Refining a nanobody against GfV-B16-ORF1

The target is GfV-B16-ORF1 from Ichnoviriform, or possibly one domain of it: MYCVVDVLGFKQSGEKFILKEFAMIIFDGETMKHWEFVVKPPYPFDNLLKEHQIMNLWMTRNVHGISWDSGTITHEESKPYIRKILKKARTIYVRGSEKKKWLQSVLGFSVHIVDLKKHECPSTMKLKELLGLTCAVDQYAMGFESAGENVKLIRRWMLQTNIIPESKENNCCRCPFSI

The starting binder is a nanobody of 126 residues: EVQLVESGGGLVQAGDSLRLSCTASGRTSGINIVAWFRQAPGKEREFVSVILTDYNVADYADSVRGRFSISADSAKNTVYLQMNSLKPEDTAVYYCAVITKFSSFSLSSESSYDHWGQGTQVTVSS

This is the structural model for those sequences.
């Protein structure tokens, strides 16, 4: 069983990361499950240093579109939930050393985490181009990044490059967004 | 290309005020983080202030907090630095700078800024 994980969020003092969107795909060899959620802010926006207020507003406007005040679960609820789901994984795949480090800090247990950037996994922008995923119904057509869409793009790339084995369930149909 | 032009520098007495202007021209689309840095003779360039122009959210170096004020006029593509209660240690060449690339890690670091003006001299005499 493997998981593909991506996260989006904001910066805090020193490059500390504040989770906003968590997404993953779990594959057990037969079925694929997709989870995603948005985490409530840990404190009011005005408690951020001004530098971080500026950077976070910029990221909302230009990167992911996720507001500070959005979310359905608290940070306290998110960590045990992430740990519970991921403790069953044999291998966890992420793209980027910063996301790997963050995930290691949250899990609190030893697990095999592969940084796909070291396997030459392209950026999300390049993945859209390479995989031909410019279907108009996709949130990416609006220019915002989504962790939920990122894990789908990353998994398709992993299948095409044989990082994970193909199966009947993994065979590419036509564009999943085609009518 | 974006071009930045500073103006409003000059020679003043300690306790006086000056207003610097930074006007952007050329490819200004998507530029909304604008900062001021300064460089005194023989010193490294240091952060002064930054603004996110579309939200009017600002930050300042501790050495100028409460004395300097940064603001933006989006209609003119211009950012202002109002400098009050000037001290001789404020003597420097003042530069405006912008972030146009998606890889900024710190707004107080000059390495985060990819376009710079030519600078305007501010001299504060005692």

The nanobody sits against a helical stretch of the target, where hydrophobic Ile54, Met55, Leu57 and Trp58 lie between charged residues, with Lys50 and Glu51 at one end and Arg61 at the other. All three binding loops, CDR1, CDR2 and CDR3, take part. Residues are numbered sequentially along each chain, not by an antibody scheme. Every structure and outcome here comes from prediction, not from measurement. Each variant is built on the best design so far, called the incumbent, and compared with it.

The first variant changes threonine 100 to isoleucine in CDR3, where the threonine has no consistent contact with the target. Predicted affinity is essentially unchanged. The isoleucine finds no partner either, so its added hydrophobic surface probably has nothing to cover. The starting design remains the incumbent.

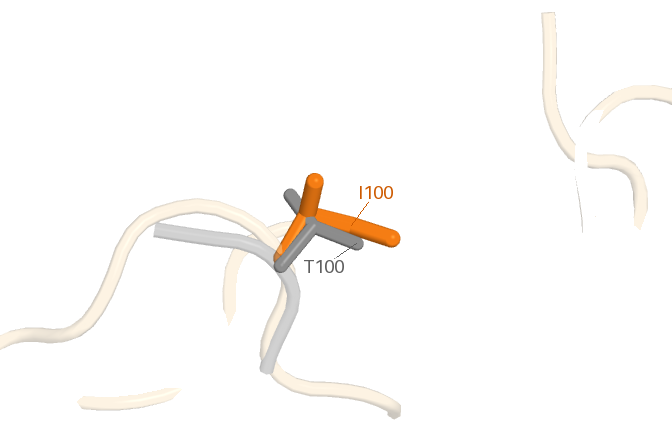
Threonine 100 to isoleucine, with the old binder overlaid on the new pose, the old side chain gray and the new one orange; target residues, blue in close-ups, are too distant to appear here. Each close-up shows one of several predicted models, with close polar atoms joined by dashes; the description keeps to bonds found in a majority of the models.

The next variant pairs valine 57 to phenylalanine in CDR2 with leucine 107 to valine in CDR3. Both old residues touch target Ile54, and Leu107 also contacts target Met55 and Glu51, with a backbone hydrogen bond to the latter. Predicted affinity falls sharply, and the pair is discarded. No reliable binding arrangement emerges. The ring may crowd the helix, or the shorter valine may leave a gap, but the two effects cannot be separated.

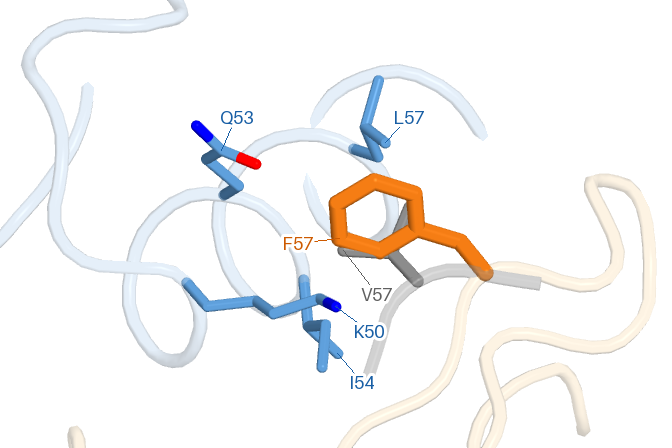
Valine 57 to phenylalanine, beside target Lys50, Gln53, Ile54 and Leu57.

Within CDR2, leucine 52 to asparagine comes with tyrosine 55 to phenylalanine. Leu52 rests against target Ile54, Leu57 and Trp58, and Tyr55 against target Leu57. The combination is predicted to be severely damaging. The binder cannot be placed with confidence, plausibly because a polar amide is costly to bury among hydrophobic groups, although losing the tyrosine hydroxyl could also matter.

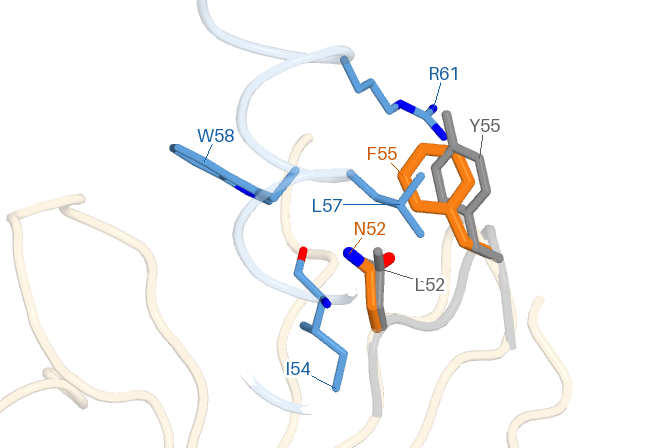
Tyrosine 55 to phenylalanine and leucine 52 to asparagine, overlaid on the earlier pose with target Ile54, Leu57, Trp58 and Arg61.

Another variant changes leucine 52 to phenylalanine, over that same hydrophobic patch, and aspartate 59 to lysine, where the aspartate lies against target Lys50. It comes out behind in the prediction. Its placement is too uncertain to give contacts. The ring may be too bulky, or the new lysine may be repelled by the target's.

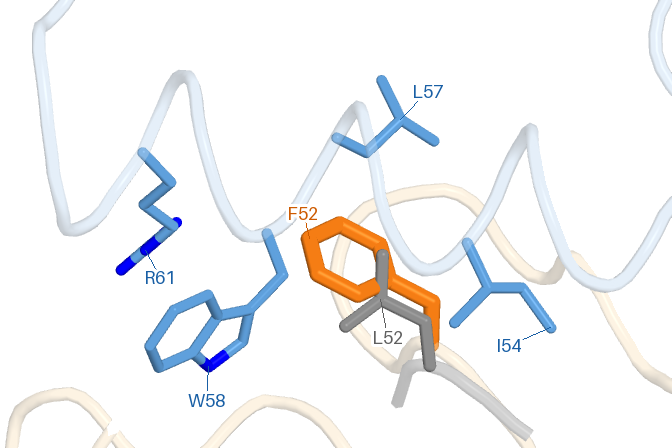
Leucine 52 to phenylalanine, with target Ile54, Leu57, Trp58 and Arg61.

Tyrosine 55 to histidine, on its own, replaces the CDR2 ring that touches target Leu57. The change is computed to be favorable, and this variant becomes the incumbent. His55 touches the same leucine, while the binder shifts on the target. A smaller ring may let the loops settle better, though the contact itself does not explain the gain.

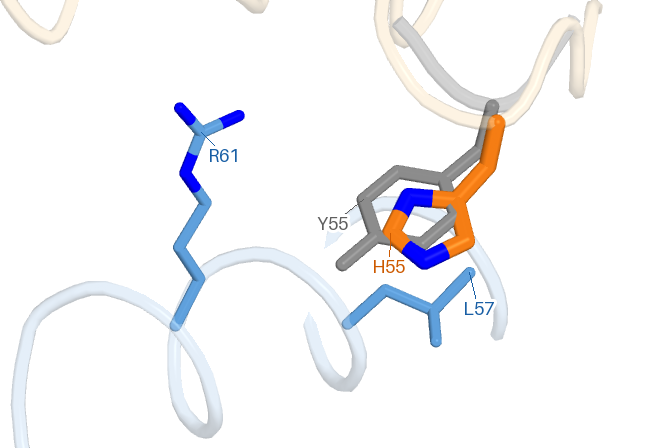
Tyrosine 55 to histidine, near target Leu57 and Arg61.

With His55 in place, aspartate 59 to methionine removes the binder's negative charge beside target Lys50. The change is predicted to be tolerated, without benefit, so the aspartate stays. The methionine leans on target Glu51 instead, and binder Phe102 loses a contact with target Met59. These differences may roughly cancel, and the charge appears dispensable.

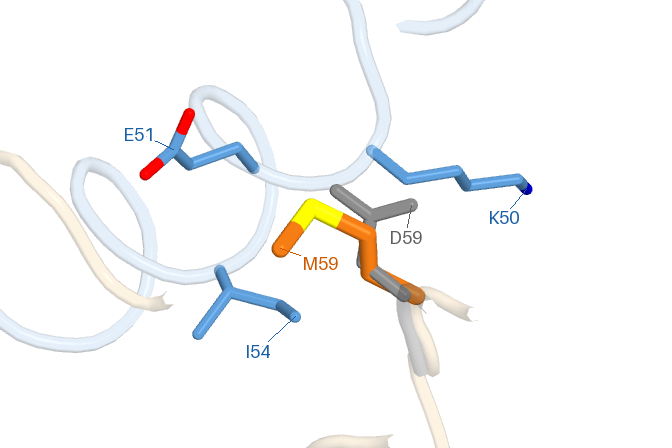
Aspartate 59 to methionine, with target Lys50, Glu51 and Ile54.

In CDR3, phenylalanine 102 to leucine is combined with phenylalanine 105 to tryptophan. Phe102 lies against target Trp58 and Met59, whereas Phe105 only grazes target Met55. Predicted affinity rises, and both changes enter the incumbent. Leu102 keeps both helix contacts and adds target Met55. Trp105 reaches a second patch, formed by target Lys11, Glu15, Lys16 and Phe17 in a region of strands and loop, together with Glu98, to which it also forms a hydrogen bond. The backbone of binder Ser104 gains a hydrogen bond to target Lys11. Tryptophan offers a broad face and a ring NH that phenylalanine lacks, which probably suits this partly polar surface, but neither change can be credited alone.

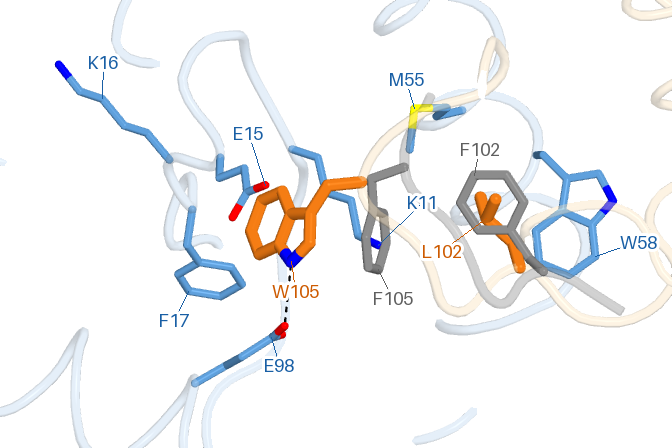
Phenylalanine 105 to tryptophan and phenylalanine 102 to leucine, among target Lys11, Glu15, Lys16, Phe17, Met55, Trp58 and Glu98.

Glycine 30 to arginine in CDR1 is then tried with leucine 52 to methionine. Gly30 just brushes target Trp58 and Asn62, while Leu52 still covers target Ile54, Leu57 and Trp58. The pair is computed to be unfavorable and is dropped. Both new residues keep the old contacts, and binder Asn32 gains a hydrogen bond to target Asn62. However, Ser104 loses its bond to target Lys11, and Trp105 parts from target Lys16 and Phe17. The cost may therefore be paid in a loop that was never changed.

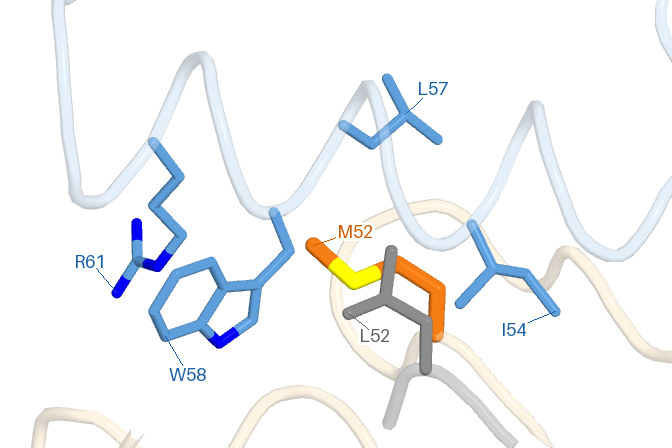
Leucine 52 to methionine, against target Ile54, Leu57, Trp58 and Arg61.

Threonine 100 to isoleucine now returns, in an incumbent where the threonine lightly touches target Trp58. Predicted affinity falls, so Thr100 is kept. The isoleucine makes the same marginal contact, which leaves the loss unexplained. A change that is neutral in one background need not be neutral in another.

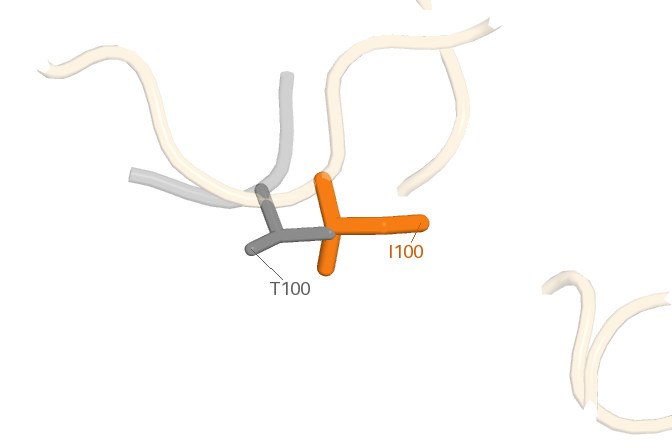
Threonine 100 to isoleucine, with no target residue near enough to draw.

Leucine 102 to valine shortens the side chain that spans target Met55, Trp58 and Met59. This variant comes out far behind in the prediction. Valine reaches only Trp58. Binder Trp105 picks up the two methionines but gives up target Glu15 and Lys16, and the Ser104 bond to target Lys11 disappears. Leucine's reach seems both to cover the helix and to leave the tryptophan free for the second patch.

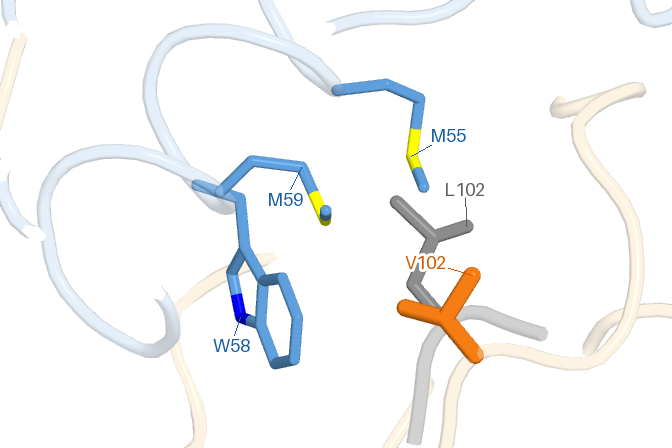
Leucine 102 to valine, beside target Met55, Trp58 and Met59.

A further variant joins isoleucine 33 to tyrosine with leucine 102 to arginine. Ile33, in CDR1, contacts target Ile54 and Trp58, and Leu102 meets that tryptophan and the two methionines. The result is computed to be strongly unfavorable. There is no dependable pose to inspect, but either a large ring or a buried charge could disrupt this hydrophobic center.

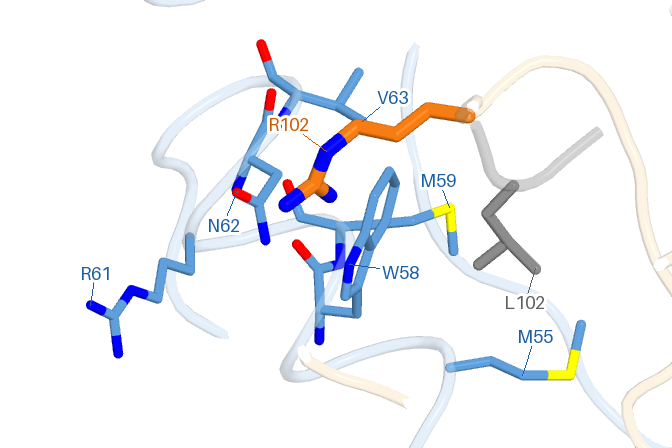
Leucine 102 to arginine, overlaid on the earlier pose with target Met55, Trp58, Met59, Arg61, Asn62 and Val63.

Back in CDR2, leucine 52 to isoleucine accompanies aspartate 54 to threonine. Leu52 sits on target Ile54, Leu57 and Trp58, and Asp54 forms a salt bridge with target Arg61. Predicted affinity falls, leaving the incumbent in place. The binder adopts a different pose, with Ile52 on target Met55 and Trp58 and Thr54 making no lasting contact. Losing the charge pair is a plausible cause, though the altered branching at 52 may contribute.

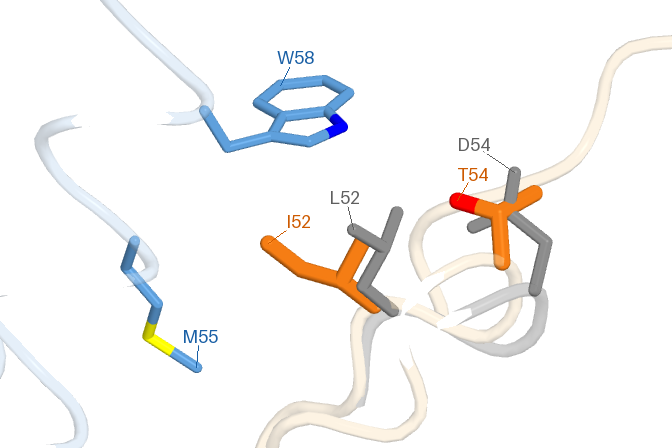
Leucine 52 to isoleucine and aspartate 54 to threonine, with the old binder overlaid on the new pose near target Met55 and Trp58.

Next come valine 57 to leucine and serine 104 to glycine. Val57 touches only target Ile54, and Ser104 bonds through its backbone to target Lys11. The pair is predicted to be advantageous and is carried into the incumbent. The binder's new Leu57 extends across target Lys50, Gln53 and Ile54, while Gly104 keeps the hydrogen bond, which needs no side chain. Wider packing may explain the gain, but so may glycine's greater backbone freedom.

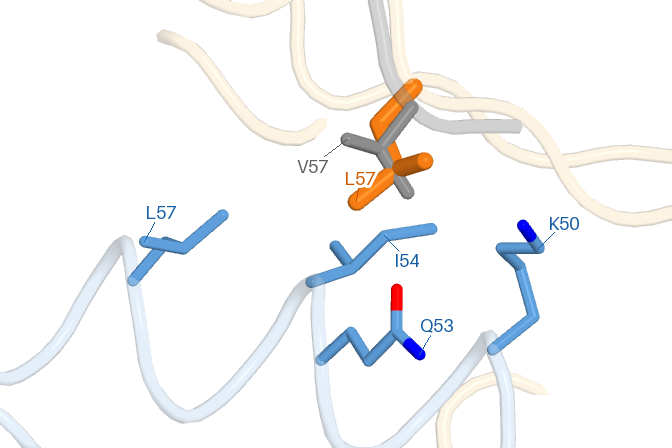
Valine 57 to leucine, with target Lys50, Gln53, Ile54 and Leu57.

Isoleucine 33 to leucine and leucine 52 to isoleucine exchange two side chains for their isomers. Both old residues contact target Ile54 and Trp58, and Leu52 also meets target Leu57. The variant comes out level in the prediction and is not adopted. All those contacts persist, while binder Ile99 gains one with target Trp58 and Ser106 bonds to target Glu51. These positions seem to accept different branching at equal size, which casts more suspicion on the earlier loss of Asp54.

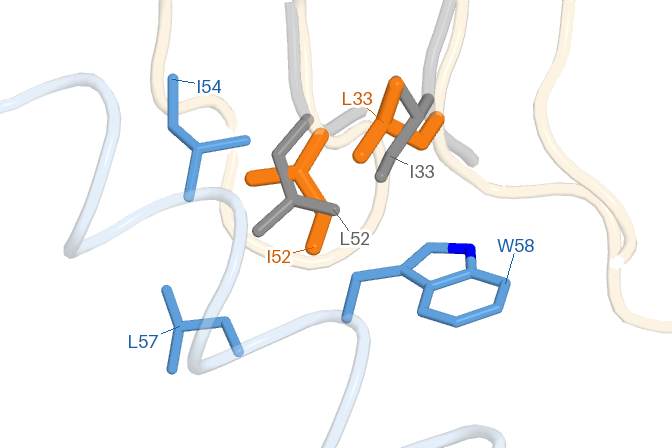
Leucine 52 to isoleucine and isoleucine 33 to leucine, against target Ile54, Leu57 and Trp58.

Aspartate 54 to glutamate is paired with serine 103 to aspartate. Asp54 holds the salt bridge to target Arg61, and Ser103, in CDR3, skims target Lys11 and Glu98. Predicted affinity holds about steady, and the incumbent stands. Glu54 preserves the bridge, suggesting that charge matters more than length here. Asp103 adds a backbone hydrogen bond to target Lys11, with no evident net benefit.

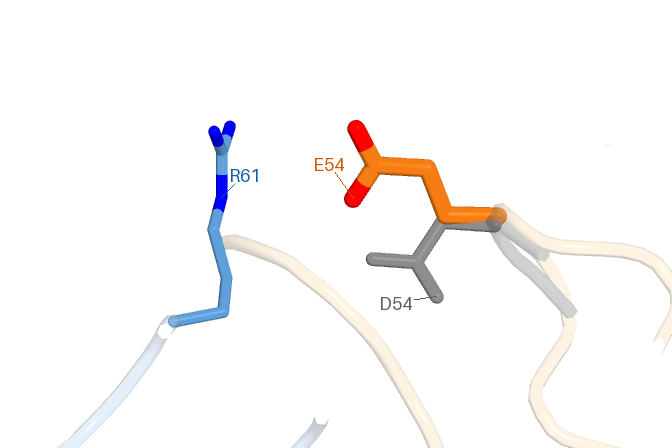
Aspartate 54 to glutamate, beside target Arg61.

Another CDR3 variant changes leucine 102 to tyrosine and serine 106 to lysine. Leu102 covers target Met55, Trp58 and Met59, while Ser106 is at the fringe of target Glu51 and Met55. Predicted affinity falls steeply, and neither change is kept. Tyr102 misses Met59, and Lys106 only grazes Glu51 despite their opposite charges. Binder Ile99 gains contact with target Trp58, but Trp105 loses target Glu15, Lys16 and Phe17. Either larger side chain might be displacing the loop from the second patch.

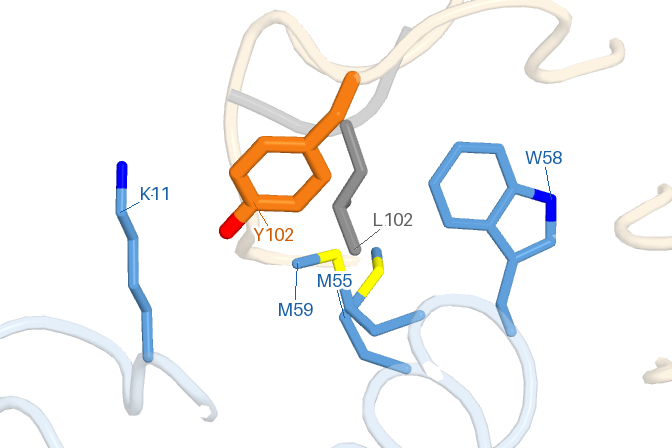
Leucine 102 to tyrosine, with target Lys11, Met55, Trp58 and Met59.

The best design overall carries tyrosine 55 to histidine, valine 57 to leucine, phenylalanine 102 to leucine, serine 104 to glycine and phenylalanine 105 to tryptophan. It comes out far ahead of the start in the prediction, with a confidently modelled interface.

Its sequence is: EVQLVESGGGLVQAGDSLRLSCTASGRTSGINIVAWFRQAPGKEREFVSVILTDHNLADYADSVRGRFSISADSAKNTVYLQMNSLKPEDTAVYYCAVITKLSGWSLSSESSYDHWGQGTQVTVSS

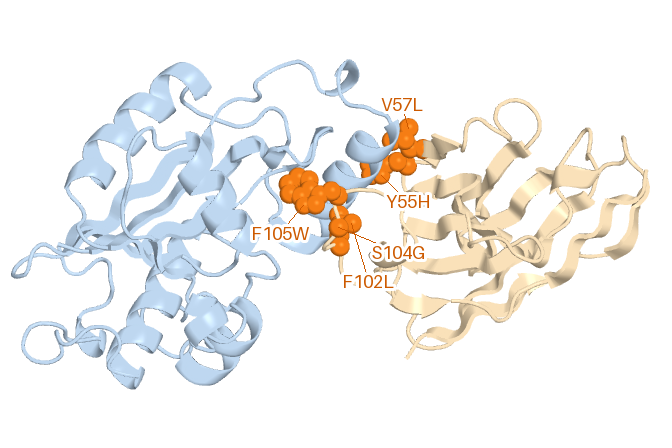
The whole final complex, with the target pale blue, the binder pale orange and the side chains that differ from the start as orange spheres.

Against this target, the predictions favor a binder that covers the helix around Ile54 and Trp58 with medium-sized aliphatic side chains, at binder positions 33, 52, 57, 102 and 107. Leucine is the preferred residue among those tried at 102, and histidine is preferred to tyrosine at 55. Around this core, the favored designs keep an acidic residue at 54 facing target Arg61, and the best has hydrogen bonds from Asn32 to target Trp58 and from the Leu107 backbone to target Glu51. They also reach the second patch, with tryptophan at 105 against target Phe17 and Glu98 and the backbone at 104 bonded to target Lys11.

The predictions argue most directly against shortening binder residue 102 to valine. Less certainly, because the changes come in pairs, they discourage adding polar, charged or bulky aromatic groups to the aliphatic core, removing the acid at 54, and making changes that draw Trp105 away from its patch.